Substitutions in a nanobody against a DUF1311 domain protein

The binder covers a mostly helical surface of a DUF1311 domain-containing protein from Xanthomonadaceae. Small nonpolar side chains lie beside a run of acidic ones, with arginines at the edges. The binder is a nanobody (VHH) of 116 residues. All structures and binding outcomes here are computational estimates, and none has been measured.

Target sequence: MKSFTTLLLLLAGAAHADDHWCDLPRAHPLDAAMAVAMEASGGVTVDMHDAQGVAFDGWDAELNRLYRNVMQQFGDGVRAITLRDAQRAWLAWDRAETRSDLAQQAEGGSSGPLMVTALATQRRRARACTLHDMQGEP

Starting binder sequence: QVQLQESGGGLVQAGGSLRLSCVASGRDLRNNLMVWFRQAPGKERKFVAAILNGGSSYAESVKGRFTISRDNAKNTVHLQMNSLKPEDTAVYYCHSYSFEDGEEYWGKGTQVTVSS

The two are predicted to dock like this:
């Protein structure tokens, strides 16, 4: 059974070379770098957590970059005001999801390990895609 | 245009130490993802270490021997390599992903040769 590989792919959220972020034709550089870093960790848990921490920080930074770009494109209009409200609500939701994930990890006897950092990274990666798609809006 | 330049490579005996530097020129790349890769002759490029903010990640084969660090004032990333082995012989490349412009940058590489 290939449980190490399967678990890593599930926790990394489909960071396969064939399933590129936001359906773009090329892999996102963060995904490419983190896939090789996770593989190079050799399955050692503490080294995988280190790579996951870098991935979290990377997708958090990327999310903020894309948010700034969209806000700059939207200027001072209603789109910017409502997006700011939406992003604030997203952050509150993300914090609540993290608290829920931590509680489940602490109390759970679930069949697979719950990776709180990996889930938070996936939420950022998904929100970044939404913001990326907004950059092309007239 | 941002350019990355590696330095500090050379020939060293097994057990020795080297310190690689990657200097970024152009716009400030501090707080960006910085990665060291290495490529042995005839082999694929392999991950060595990454640094972003205060966090770092290492390949298992180098953990405990190599240390990645950043000097934000000099726009420089270092790789301190201790207890070097012949298996560490490779061209070492500096790589960056910029959260300012969304672009990747690569250095030209520096040769590290570890003799037995």
């Amino acid at each position: 059974m290939k449980s190490f590989t399967t678990l890593l792919l599930l926790l990394a959220g489909a960071a396969h070379a064939d399933d590129h972020w936001c359906d773009l034709p090329r892999a996102h550089p963060l995904d490419a770098a983190m896939a090789v870093a996770m593989e190079a960790s050799g399955g050692v848990t503490v080294d995988m957590h280190d790579a996951q921490g870098v991935a979290f920080d990377g997708w958090d930074a990327e999310l903020n970059r894309l948010y700034r770009n969209v806000m700059q494109q939207f200027g001072d209009g209603v789109r910017a005001i409502t997006l700011r409200d939406a992003q604030r609500a997203w952050l509150a939701w993300d914090r609540a999801e993290t608290r829920s994930d931590l509680a489940q990890q602490a109390e759970g006897g679930s069949s697979g390990p719950l990776m709180v950092t990996a889930l938070a990274t996936q939420r950022r990666r998904a929100r970044a895609c939404t913001l990326h798609d907004m950059q092309g809006e007239p | 245009q941002v350019q990355l330049q590696e330095s500090g490579g050379g020939l060293v005996q097994a057990g020795g130490s080297l310190r690689l530097s990657c200097v970024a020129s152009g716009r400030d790349l501090r707080n960006n993802l910085m990665v060291w890769f290495r490529q042995a002759p005839g082999k694929e490029r392999k991950f060595v270490a990454a640094i972003l903010n205060g966090g770092s990640s290492y390949a298992e084969s180098v953990k405990g021997r190599f240390t990645i660090s950043r000097d934000n004032a000099k726009n420089t990333v270092h790789l301190q390599m201790n207890s070097l082995k012949p298996e560490d012989t490779a061209v070492y490349y500096c790589h960056s992903y910029s959260f300012e412009d969304g672009e990747e940058y690569w250095g030209k590489g520096t040769q590290v040769t570890v003799s037995s």

Numbering runs sequentially along each chain and follows no antibody scheme. In the starting model, binder framework residue F37 rests on target V36, and F47 on V36, A37 and A40. Binder E60 makes a backbone hydrogen bond with target A40, and binder K63 forms salt bridges with target D47 and D50. From CDR2, L52 lies against target D57, and S57 against D50 and A51. From CDR3, Y97 and F99 cover the region around target L30 and E62, while E104 pairs with target R26. Every substitution is in the binder, and each mutant is compared with the reference, the best design up to that point.

F99→I in the binder is expected to lower affinity for the target sharply. In the reference, this CDR3 phenylalanine lies across target L30, G58, A61 and E62, and the mutant has no reliable placement on the target. Glycine and alanine leave a shallow space on a helix that suits a flat ring. Isoleucine is also hydrophobic, but it is shorter and branched near the backbone, so it probably cannot cover the same area.

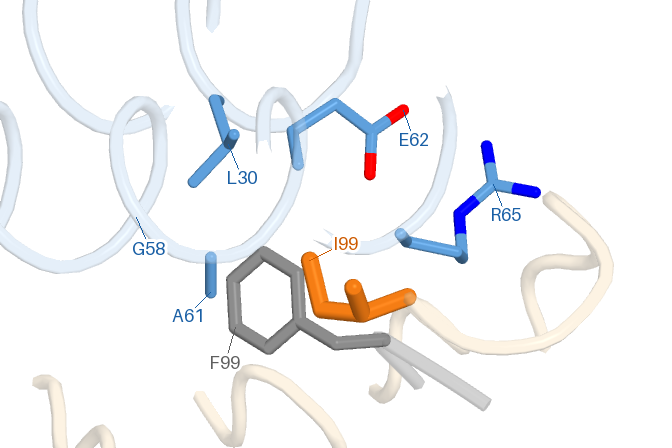
F99→I near target L30, G58, A61, E62 and R65, with the old side chain in gray, the new one in orange and target residues in blue. Throughout, dashed lines are the polar contacts of just the one model drawn; some don't hold up in repeat predictions, and the text doesn't count them.

There is reason to expect that G102→D makes binding much weaker. This CDR3 glycine only grazes target R65, and with aspartate the complex is no longer modelled with confidence. An acid beside an arginine looks attractive, but the loop may need a backbone shape that glycine adopts more easily. It also already carries acids at 100, 101 and 104. The slight original contact does not explain so large a loss.

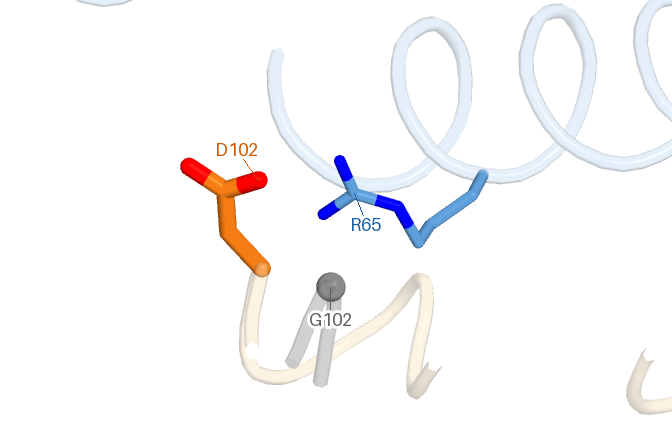
G102→D laid onto the reference pose, with target R65.

For D101→N, predicted affinity goes up. Both residues only brush target R65 from CDR3, so the direct contact hardly changes. Elsewhere, binder Y97 gains a hydrogen bond to R65, and binder K63 loses its salt bridge with target D50. Asparagine keeps the shape of aspartate without the charge, which may help an acidic loop settle against a largely acidic surface. D101→N is carried into the reference.

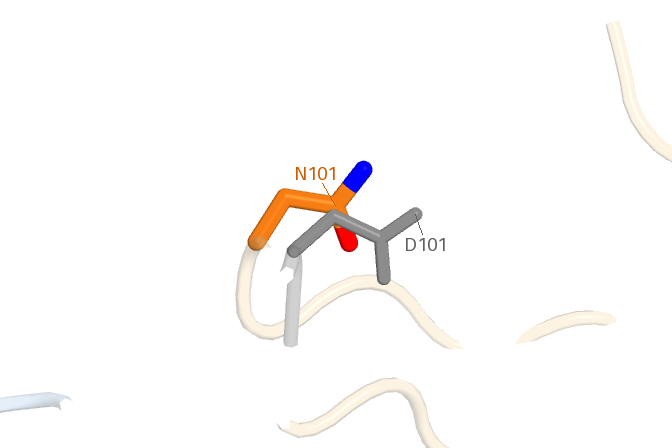
D101→N, with no target residue close enough to be drawn.

Binding after G102→E is predicted to be far weaker. The light contact between the glycine and target R65 gives way to a model with no dependable binding position. Glutamate reaches farther than aspartate and fares no better. Both add a side chain and a negative charge, so either could be the cause.

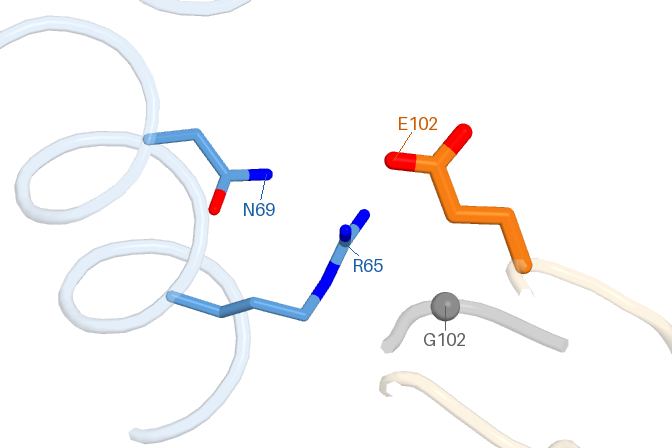
G102→E laid onto the reference pose, with target R65 and N69.

The G55→S change helps binding in the prediction. This CDR2 glycine scarcely reaches target V54, whereas serine sits against both G53 and V54. Binder N53 also gains a hydrogen bond to target D57, binder L33 comes to rest on target P29, and binder E60 is no longer close to the like charge of target D47. A small polar side chain plausibly fills a gap against the helix and steadies the loop. G55→S is kept.

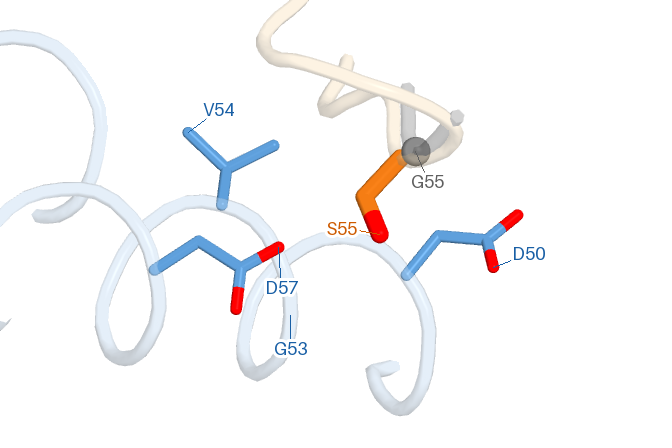
G55→S near target D50, G53, V54 and D57.

Y97→F in the binder is expected to lower affinity by a wide margin. The CDR3 tyrosine lies against target H28, P29 and E62 and hydrogen bonds to E62 and R65. With phenylalanine, no convincing complex emerges. The substitution removes only the hydroxyl, which suggests that the ring alone is not enough and that these charged target residues need a polar partner.

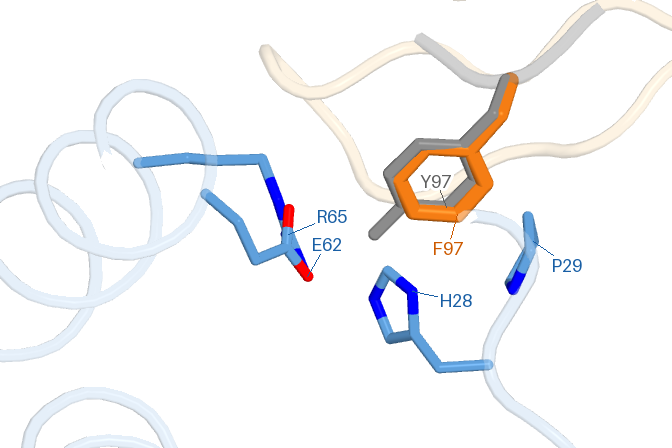
Y97→F laid onto the reference pose, with target H28, P29, E62 and R65.

There is reason to expect that G102→E, now made on the reference that carries S55, again leaves binding much weaker. The glycine still just skims target R65, and the mutant again cannot be placed reliably. The added CDR2 contacts apparently do not compensate for what glutamate disturbs in CDR3.

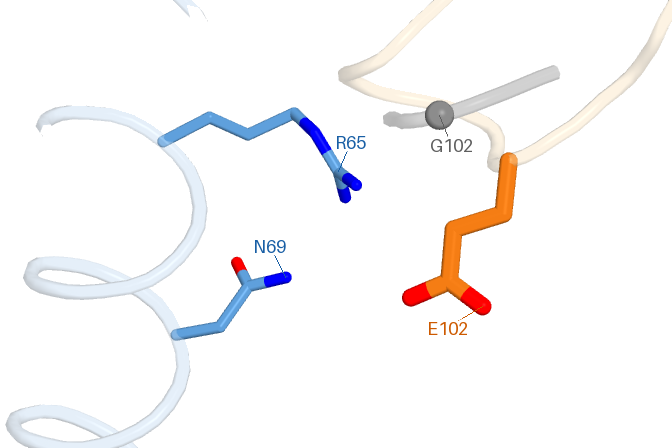
G102→E laid onto the reference pose, with target R65 and N69.

With S56→I/E100→D, computed affinity rises. In CDR2, serine 56 lightly touches target D50, A51 and V54, and isoleucine stays at the fringe of D50 and V54. In CDR3, the shorter acid at 100 remains marginally in contact with target R65 and now also grazes R68. The clearer changes are elsewhere. Binder F37 regains target V36, and binder F47 moves from target A33 back onto A37 and A40, while binder L33 loses its packing against target P29 and L30. This suggests a small reseating of the nanobody, though neither substitution can be credited alone. Both enter the reference.

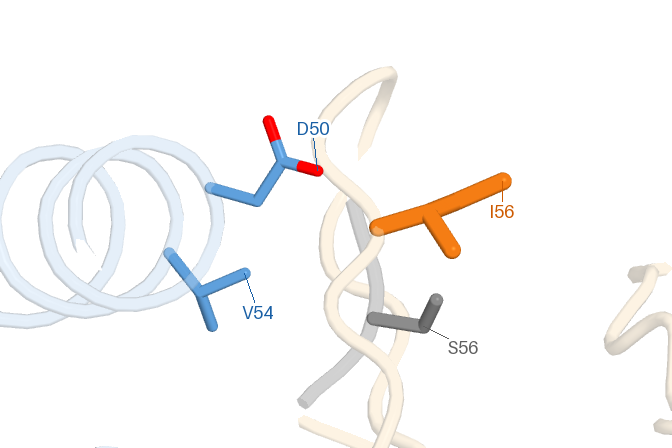
S56→I near target D50 and V54.

Binding after L33→I/I56→P is predicted to be much weaker. Binder L33, in CDR1, is at the margin of target L30, A33 and V54, and binder I56 only just meets target D50 and V54. The mutant has no trustworthy docked arrangement. Such slight contacts explain little. Proline may distort CDR2, or the branching of isoleucine may crowd the backbone at 33, and the pair does not separate these possibilities.

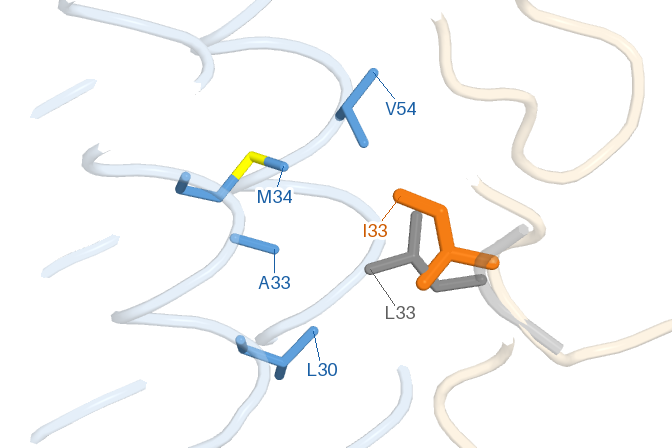
L33→I laid onto the reference pose, with target L30, A33, M34 and V54.

The M34→V change helps predicted binding. Neither methionine nor valine at this CDR1 position of the binder makes a steady contact with the target, so the contacts do not account for the gain. This position usually faces into the nanobody core, and an indirect effect on the loops is possible. M34→V is carried forward.

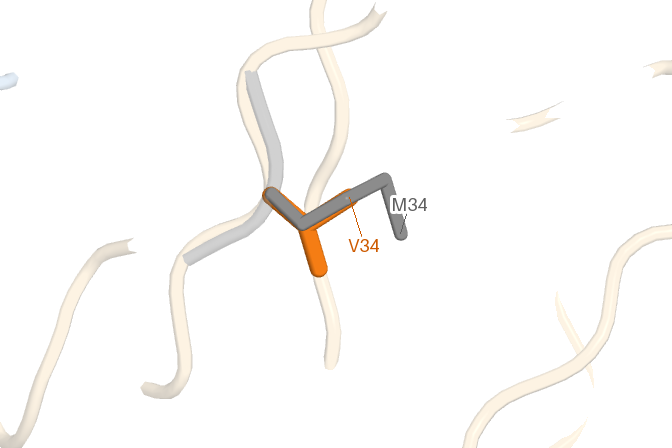
Binder M34→V, with no target residue close enough to be drawn.

Y97→M/D100→G in the binder is expected to lower affinity greatly. In the reference, Y97 lies against target H28, P29 and E62 and hydrogen bonds to E62, while D100 only brushes target R65. The mutant's position on the target is uncertain. Methionine lacks both ring and hydroxyl, so the result agrees with Y97→F, but glycine at 100 could also loosen the loop.

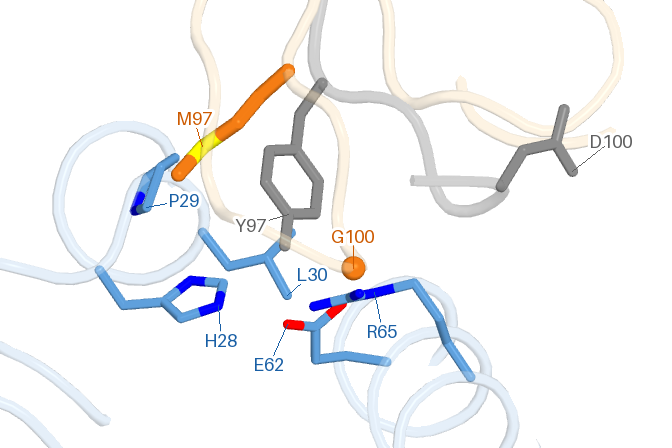
Y97→M/D100→G laid onto the reference pose, with target H28, P29, L30, E62 and R65.

There is reason to expect that S57→D makes binding far weaker. This CDR2 serine fits against target D50 and A51, and with aspartate the model finds no secure fit. The likely cause is a larger, negatively charged group pressed toward target D50, with D47 nearby.

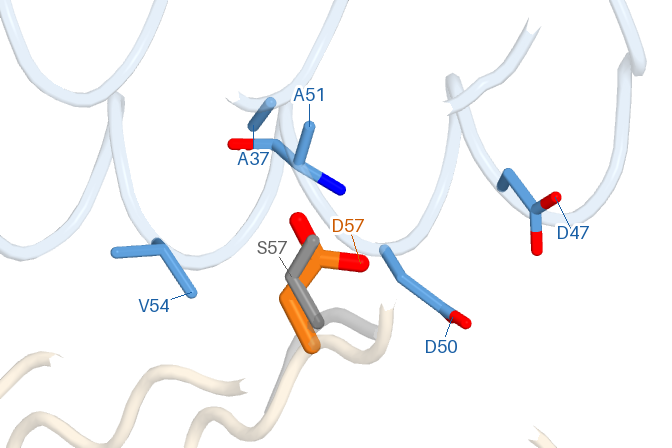
S57→D near target A37, D47, D50, A51 and V54.

For I56→L, predicted affinity is about level. Leucine grazes target D50 and V54 just as isoleucine does. This CDR2 position appears peripheral enough that the branching of the side chain matters little. The reference keeps I56.

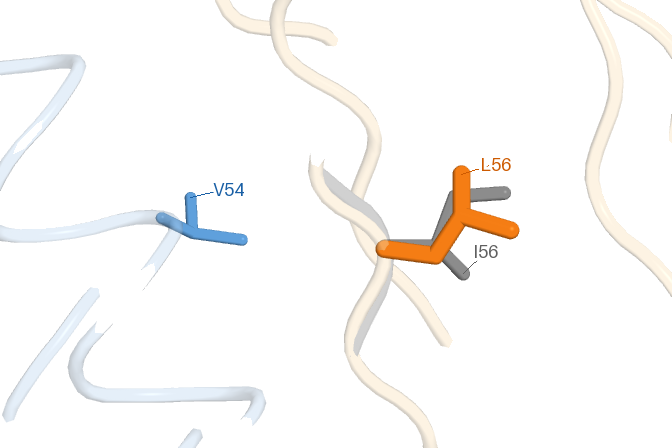
I56→L near target V54.

Binding after S55→D/Y97→K is predicted to be much weaker. In the reference, binder S55 rests on target V54 and hydrogen bonds to target D57, and binder Y97 holds its place on target H28, P29 and E62. The mutant yields no credible complex. Aspartate at 55 would face another acid where serine forms a hydrogen bond. Lysine at 97 could in principle pair with E62, but it has no ring to lay against P29. Either substitution may be responsible.

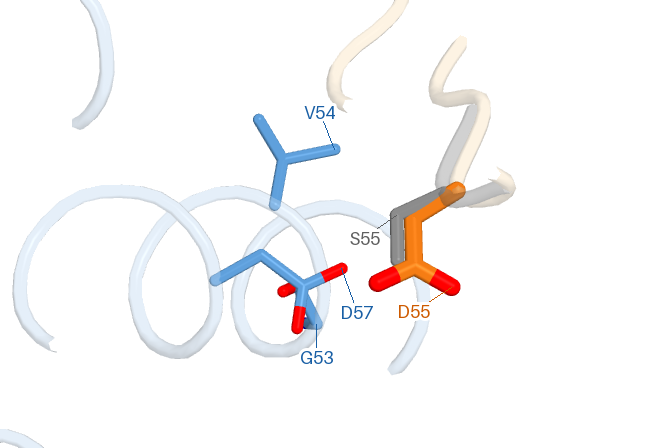
S55→D laid onto the reference pose, with target G53, V54 and D57.

The Y97→V/F99→W change hurts predicted binding severely. Alongside the Y97 contacts with target H28, P29 and E62, binder F99 covers target L30, G58, A61 and E62, and its backbone hydrogen bonds to target R68. No dependable pose remains with both replaced. Valine is short and cannot donate a side-chain hydrogen bond, and tryptophan may be too large for the shallow site. Since losing the tyrosine is already costly in Y97→F, this mutant says little about tryptophan itself.

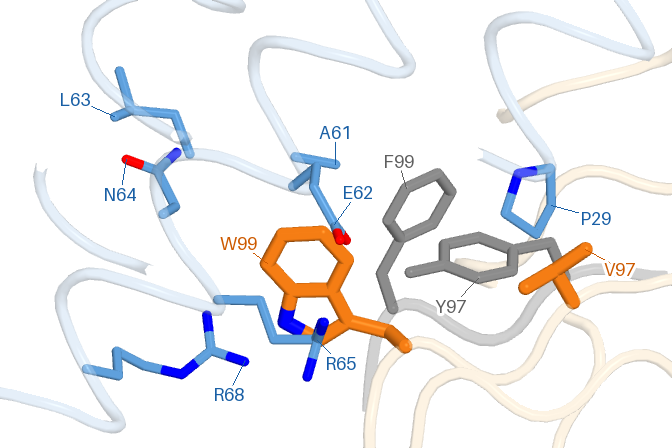
Y97→V/F99→W laid onto the reference pose, with target P29, A61, E62, L63, N64, R65 and R68.

S98→K in the binder is expected to lower affinity steeply. This serine sits between the CDR3 aromatics Y97 and F99 and barely reaches target R65, and the lysine mutant cannot be positioned with confidence. A long, positive side chain might repel R65 or displace its aromatic neighbours, but the contacts do not settle the matter.

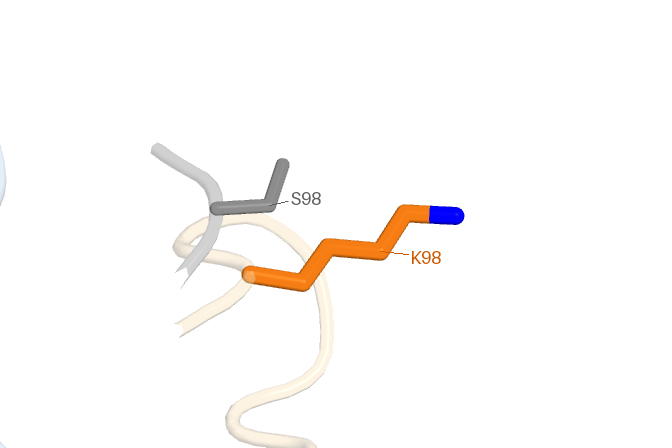
S98→K laid onto the reference pose, with no target residue close enough to be drawn.

The best design overall carries M34→V/G55→S/S56→I/E100→D/D101→N. It is predicted to bind far better than the starting nanobody, and its interface is modelled with confidence.

Final binder sequence: QVQLQESGGGLVQAGGSLRLSCVASGRDLRNNLVVWFRQAPGKERKFVAAILNGSISYAESVKGRFTISRDNAKNTVHLQMNSLKPEDTAVYYCHSYSFDNGEEYWGKGTQVTVSS

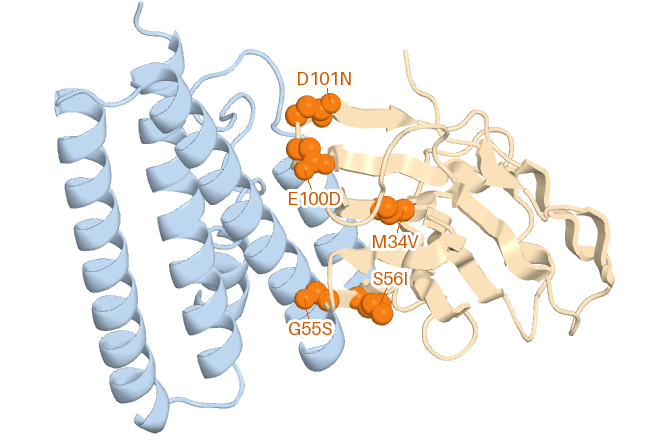
The whole final complex, with the target in pale blue, the binder in pale orange and the side chains that differ from the start as orange spheres.

The predictions favor a binder that lays aromatic rings on the target's small nonpolar residues and meets its acids with hydrogen bond donors or a positive charge. In CDR3, that means tyrosine at 97, with its ring on target H28 and P29 and its hydroxyl available to E62, and phenylalanine at 99 over target L30, G58 and A61. In CDR2, they favor small, uncharged polar residues, with S55 at target V54 and D57, and S57 at target D50 and A51. Binder L52 also rests on target D57. The framework completes the modelled interface, although these positions are not varied here: F37 and F47 cover the target's V36 to A40 stretch, E60 bonds to the backbone of target A40, and K63 pairs with target D47 and D50.

Around these contacts, the predictions favor valine at binder position 34 and neutral asparagine at 101, and they accept isoleucine or leucine at 56. They argue against giving up the hydroxyl at 97, replacing the ring at 99 with isoleucine, placing lysine at 98, or putting an acid at 57 or in place of glycine 102. Proline at 56 and aspartate at 55 are suspect too, though each appears only alongside another substitution.